User: A tryptophan on a strand marks the binding site on this target, a DUF4087 domain-containing protein from Photorhabdus. How does my 65-residue minibinder meet it?

Target: MNKLFFILSVFFVFDVGASELRCGWLVNPSPSNIWLLDSEGEWIISIQGSYSSEGLDKIKDFPTNQYIKTGINYGYGCSCLTVETNKKKMMITNILKSKNLTLLECKTDRKLQKMPNLHLIN

Starting binder: DDELQLAMLEMNLRHAKRFLRQAEADGDDDEVIRLKKNIYKTLDMYSEIKGDFDVDKEYNKLIKQ

Computed backbone of the complex, before any changes:
């Protein structure tokens, strides 16, 4: 009796305290390559052929006027995600909730890093 | 906007390369193959925007880094 009650209590505590809210640019430049760019950096959600977070179905489509297209079906928008993370690897491991924001909300957030100009190909 | 799309594809390459190096270190040969395909597809998309671009040359350069 006491051992089973003890196990149940531990289970509930871990479920409640595991998530965090992260807000920023939800970036999808190509098929199944997705990350969240927030004030702390670039959080990997999926890499085609390698990694995929749990809870991708929680990500909602953006209204057309709140999404910047960079390709036919790709681009970025502003979002808040309730997530579980692996902070050492800068990865999102589970998405519990999603809330789309306006482009203006991310554009006016001084904590957000501008999209970097990367010259990975020299 | 072409400049913005190129920047996002460069971020894609950086992330895919990091995962490729990890898959190589783990000895996960199937994941290595899939990540090399990801990188090649991403460079192909990049070349469609930035003309006068040798995809095979840039792929080999990136993989060897």

Advisor: The binder's first helix lies across that tryptophan, target W35, while its second helix meets the target around N33 and S50. All structures and binding effects here are computed predictions rather than measurements. Each step changes the binder and is compared with the running best, initially your starting design.

User: What does K61->Q do?

Advisor: It is predicted to bind worse, so K61 stays. This position in the binder's third helix has no consistent contact with the target as either lysine or glutamine. Binder M11 picks up target N117, but the contacts do not explain the decline.

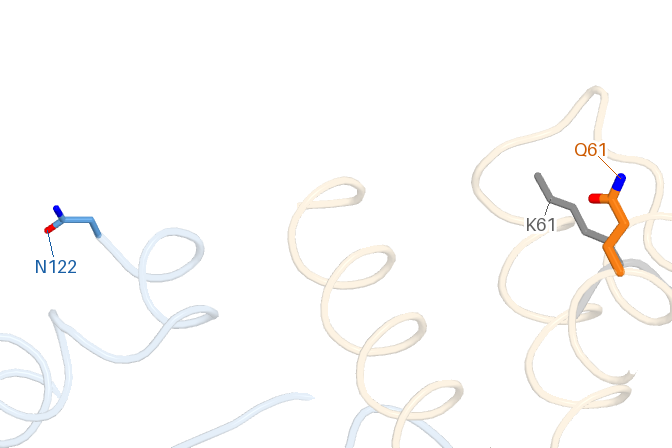
K61->Q beside target N122, with the old side chain in gray, the new one in orange and the target in blue. In every panel, a dashed line is a polar contact in that particular model; the text goes by what most predictions agree on, which may be fewer bonds.

User: And M11->Q, in the first helix?

Advisor: The change is predicted to be neutral and is not kept. Methionine rests against target W35, E42, P116 and L118. Glutamine gives up the last two but stays against W35 and E42 and hydrogen-bonds to W35, which may offset the lost packing.

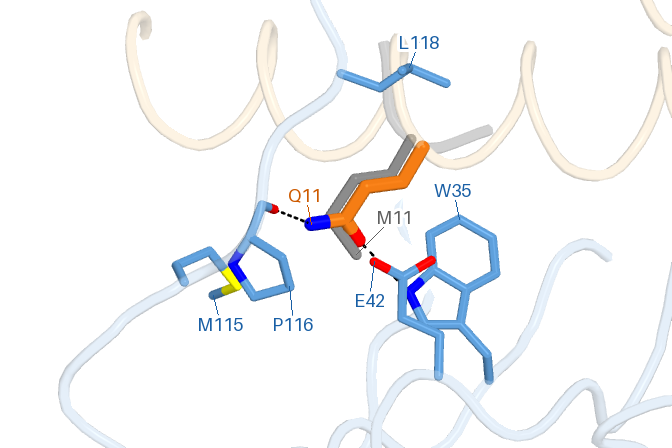
M11->Q with target W35, E42, M115, P116 and L118.

User: What about shortening its neighbor with E10->D?

Advisor: Computed binding is about the same, and E10 remains. Glutamate touches target L118, whereas the shorter aspartate keeps the negative charge without a regular partner. That contact appears to matter little.

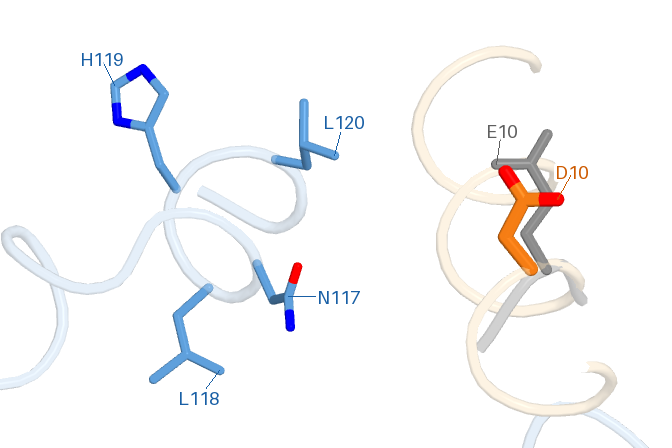
E10->D near target N117, L118, H119 and L120.

User: How does R18->I fare?

Advisor: Computed binding goes down sharply. From the first helix, arginine hydrogen-bonds to the backbone of target K89; with isoleucine, the binder cannot be placed reliably. A short, branched hydrocarbon cannot donate that bond, a plausible reason for the loss. R18 stays.

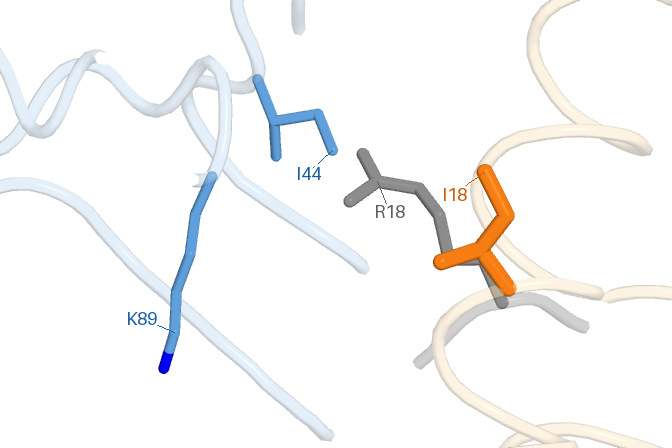
R18->I with target I44 and K89.

User: What happens with a larger ring next door, F19->W?

Advisor: It is predicted to bind far worse and is dropped. Phenylalanine sits in a hydrophobic patch formed by target I44, I47, Y51 and M91, all on strands. The tryptophan variant has no dependable bound arrangement, so crowding by the double ring is only an inference.

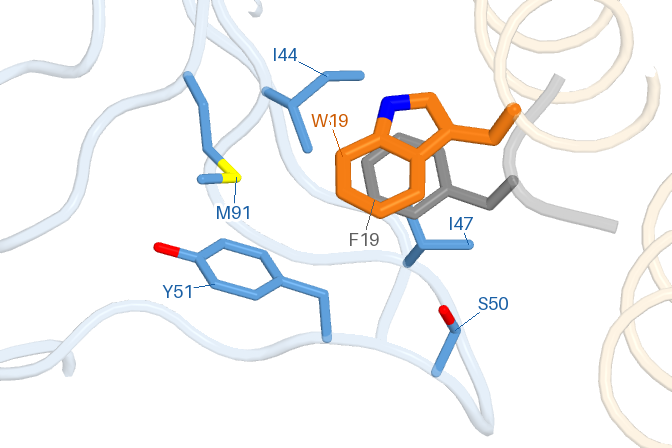
F19->W among target I44, I47, S50, Y51 and M91.

User: And M8->Y, earlier in that helix?

Advisor: This is predicted to be strongly deleterious, so M8 remains. Methionine nestles among target V27, P29, T70, G75, Y76 and M115. With tyrosine the binder's placement becomes uncertain, perhaps because a long, rigid side chain cannot fit where a flexible one does.

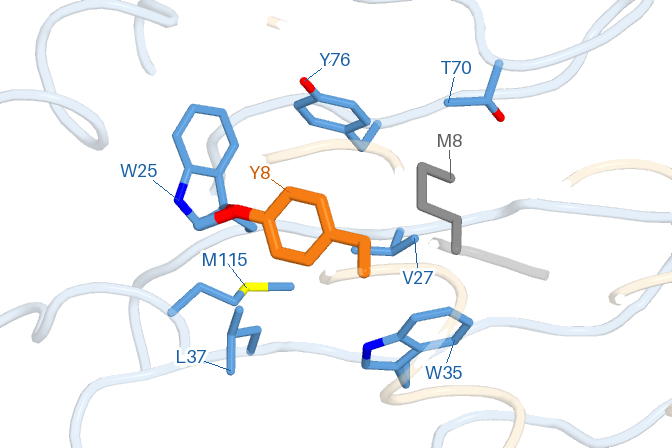
M8->Y with target residues including V27, T70, Y76 and M115.

User: What does a positive charge do in F19->R?

Advisor: Computed binding falls steeply, and the change is discarded. Arginine still lies against target I44, I47 and M91, but loses Y51 and brings its charge near target K89. Repulsion and a charge in a hydrophobic patch probably both cost something. Elsewhere, binder R18 trades the backbone of target K89 for those of E42 and M90, and binder N12 loses its hydrogen bond to target N33.

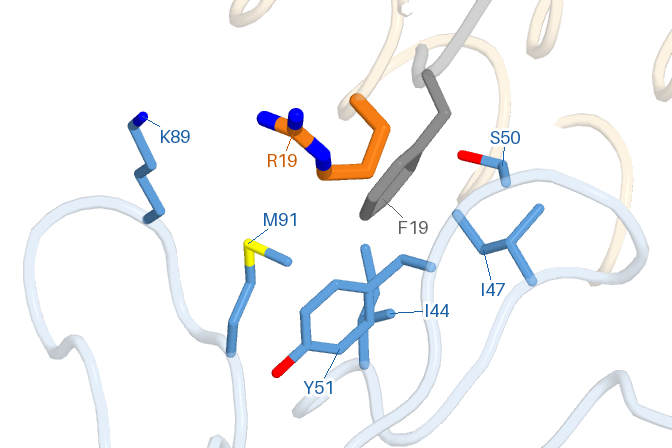
F19->R with target I44, I47, Y51, K89 and M91.

User: How about E10->L?

Advisor: It is predicted to bind worse and is not kept. Leucine loses the contact with target L118, but so does the tolerated aspartate. The difference may instead lie in removing the negative charge or exposing a greasy side chain to water.

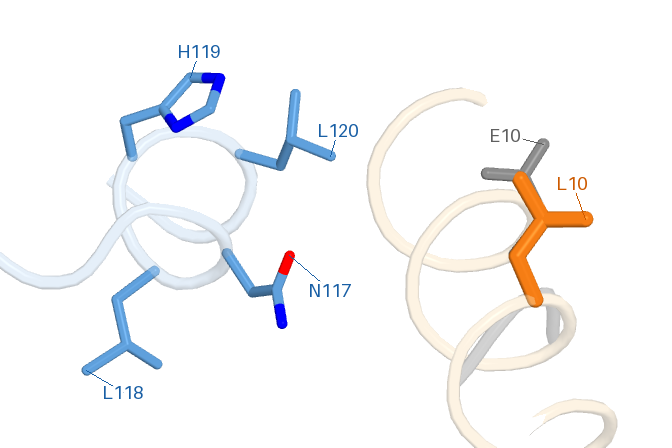
E10->L near target N117, L118, H119 and L120.

User: What comes of E58->Y, in the third helix?

Advisor: Computed binding goes down a long way, so E58 stays. Glutamate has no lasting target contact, while tyrosine reaches target I121. That does not explain the loss, but it shows that an added contact need not improve a design.

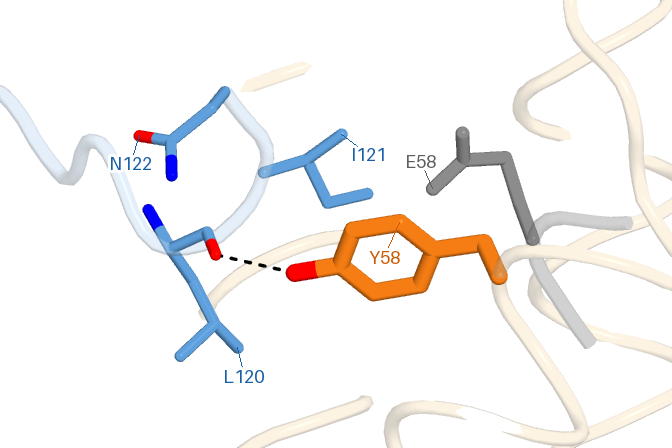
E58->Y beside target L120, I121 and N122.

User: Back in the first helix, what about H15->M?

Advisor: The variant is predicted to bind much worse and is set aside. Histidine fits against target W35, E42 and I44 and hydrogen-bonds to E42. Methionine still touches W35 and E42 but loses both the bond and I44. Binder M11, R18 and F19 also let go of target W35, K89 and Y51, respectively, suggesting that histidine helps seat the whole helix.

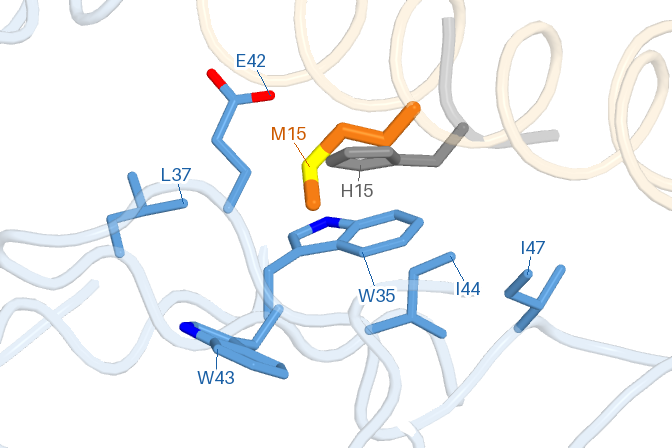
H15->M with target residues including W35, E42, I44 and I47.

User: And N38->W, in the second helix?

Advisor: It is predicted to be highly deleterious, so N38 is retained. Asparagine hydrogen-bonds to target N33 and the backbone of Q48, bridging two loops. No trustworthy complex emerges with tryptophan, which probably cannot reproduce the small amide's bonds and may be too bulky.

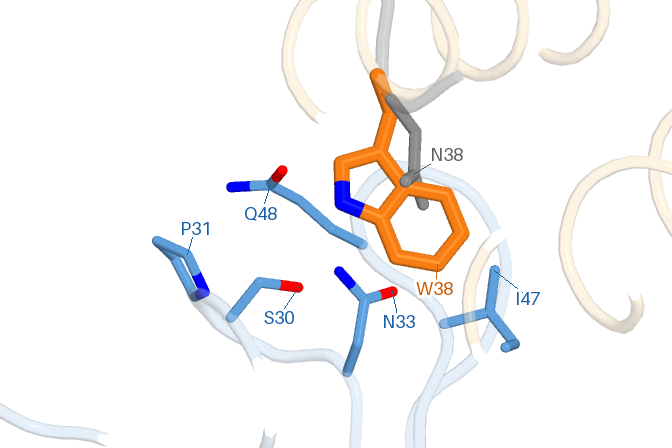
N38->W laid onto the earlier design's pose, with target S30, P31, N33, I47 and Q48.

User: What about a small polar residue, F19->N?

Advisor: Computed binding drops heavily, and F19 stays. The variant's position on the target is unresolved. Asparagine likely offers too little nonpolar surface to replace the ring against target I44, I47, Y51 and M91.

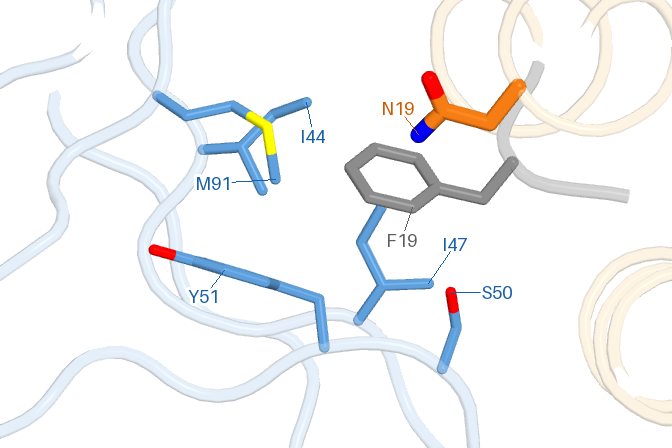
F19->N among target I44, I47, S50, Y51 and M91.

User: What does swapping isomers, L62->I, do?

Advisor: It is predicted to bind far worse and is not adopted. Neither side chain consistently touches the target, so the contacts offer no explanation. Isoleucine's branch near the backbone might disturb the third helix or the binder's internal packing.

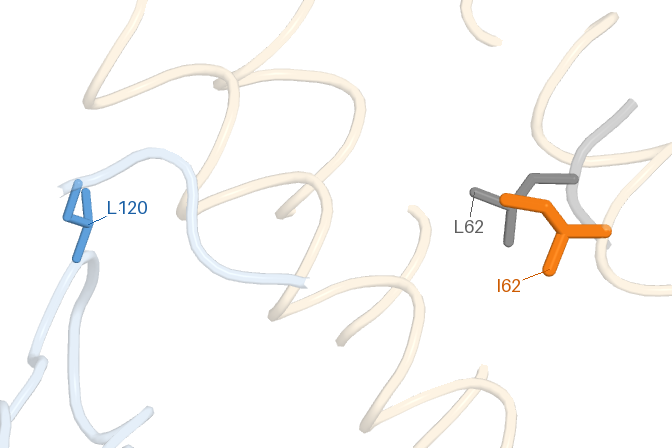
L62->I near target L120.

User: And reversing a charge with E31->K?

Advisor: Computed binding goes up, and this becomes the running best. In the second helix, glutamate touches and hydrogen-bonds to target S50. Lysine keeps the touch without the bond, while binder H15 gains contact with target I47. A small shift in seating or a more suitable charge balance could be responsible.

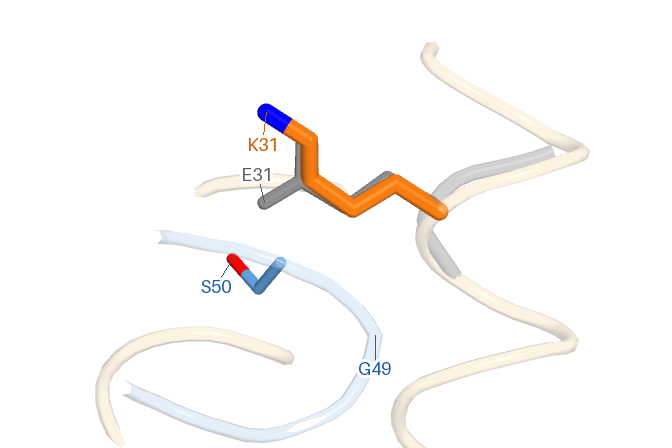
E31->K beside target G49 and S50.

User: With K31 in place, what does E3->K do?

Advisor: It is predicted to be neutral and is not carried forward. Near the start of the first helix, neither glutamate nor lysine holds a contact with the target. Extra positive charge does not seem to help everywhere.

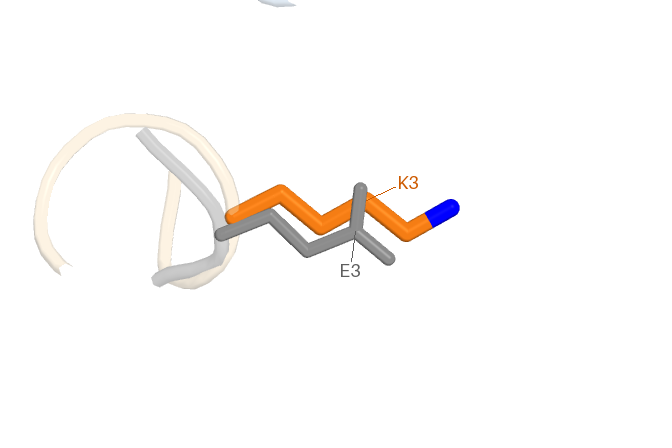
E3->K, with no target residue close enough to be drawn.

User: How does L35->T turn out?

Advisor: It is predicted to bind much worse, so the binder keeps L35. This second-helix leucine leans on target S50, and threonine makes a hydrogen bond there instead. Binder L4 and R18 gain contacts, but binder M8 loses target V27, binder N12 its bond to target S30, and binder H15 target I47. Leucine's bulk may hold the helices in position in a way the new bond cannot.

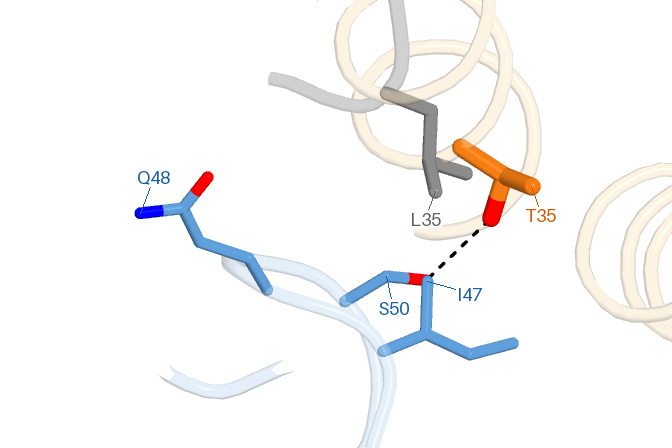
L35->T with target I47, Q48 and S50.

User: What about trimming a side chain with L4->A?

Advisor: The change is predicted to be beneficial and joins K31 in the running best. Leucine touches target Y76 and L118, while alanine touches only Y76. The contacts alone do not explain the gain; alanine may stabilize the start of the first helix or fit more easily beside the tyrosine.

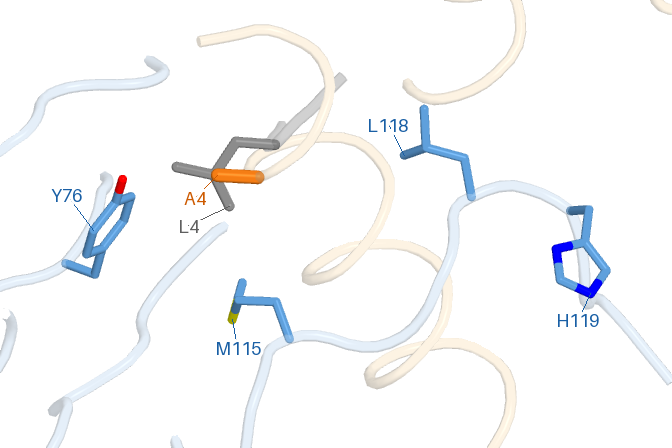
L4->A with target Y76, M115, L118 and H119.

User: How does F19->R behave in this background?

Advisor: Computed binding again goes down sharply, and F19 remains. This time the arginine variant cannot be positioned with any certainty. Target I44, I47, Y51 and M91 still appear to suit an uncharged phenyl ring.

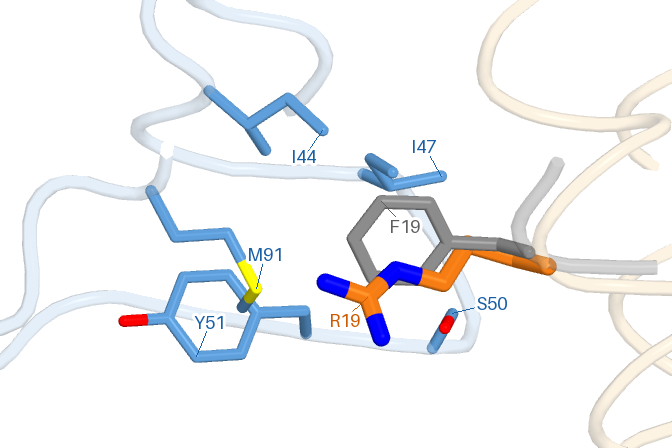
F19->R among target I44, I47, S50, Y51 and M91.

User: And M8->H?

Advisor: Computed binding is essentially unchanged, so M8 stays. Histidine keeps methionine's contacts with target V27, P29 and Y76 but loses T70. Binder Q5 now touches target P29 and hydrogen-bonds to its backbone, perhaps compensating. Since this smaller ring is tolerated, tyrosine's problem may be its size.

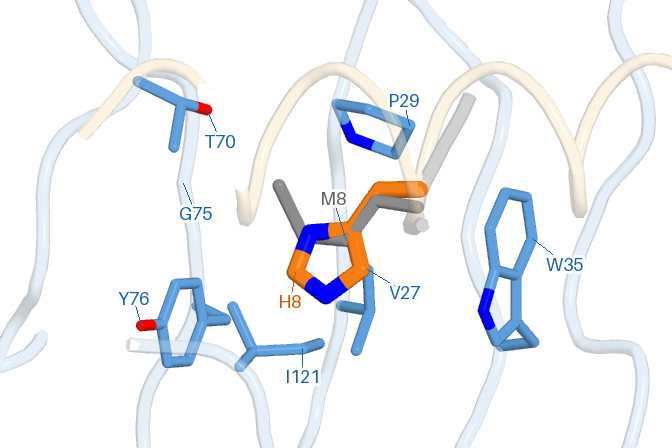
M8->H with target residues including V27, P29, T70 and Y76.

User: Which design is best overall?

Advisor: The one carrying L4->A/E31->K. It is predicted to bind far better than the start, and its interface is modelled with confidence.

Final binder: DDEAQLAMLEMNLRHAKRFLRQAEADGDDDKVIRLKKNIYKTLDMYSEIKGDFDVDKEYNKLIKQ

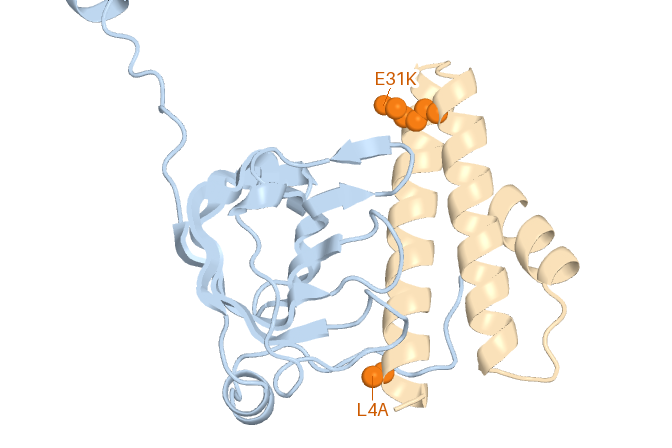
The final complex, with the target in pale blue, the binder in pale orange and the side chains of L4->A/E31->K as orange spheres.

User: What does this target want from a binder?

Advisor: The predictions favor a first helix that combines fitted hydrophobic side chains with specific polar bonds. Binder F19 covers target I44, I47, Y51 and M91. Binder H15 lies against target W35 and bonds to target E42, which also forms a salt bridge with the untested binder R14. Binder R18 supplies a long hydrogen-bond donor to the backbone of target K89. There is more freedom earlier in the helix: position 11 accepts methionine or glutamine, position 8 accepts methionine or histidine, and position 4 does better with alanine than leucine.

On the binder's second helix, they favor a small amide at 38 to bridge target N33 and Q48, with leucine at 35 and lysine at 31 against target S50.

In the binder, they disfavor tyrosine at 8, tryptophan at 38, threonine at 35, and a larger ring, a positive charge or a small polar group at 19. Nonpolar replacements at 10, 15 and 18 also lower computed binding. Binder E58, K61 and L62 are best left alone on this evidence, since the change tried at each is predicted to be deleterious even though none of the three holds a regular contact with the target.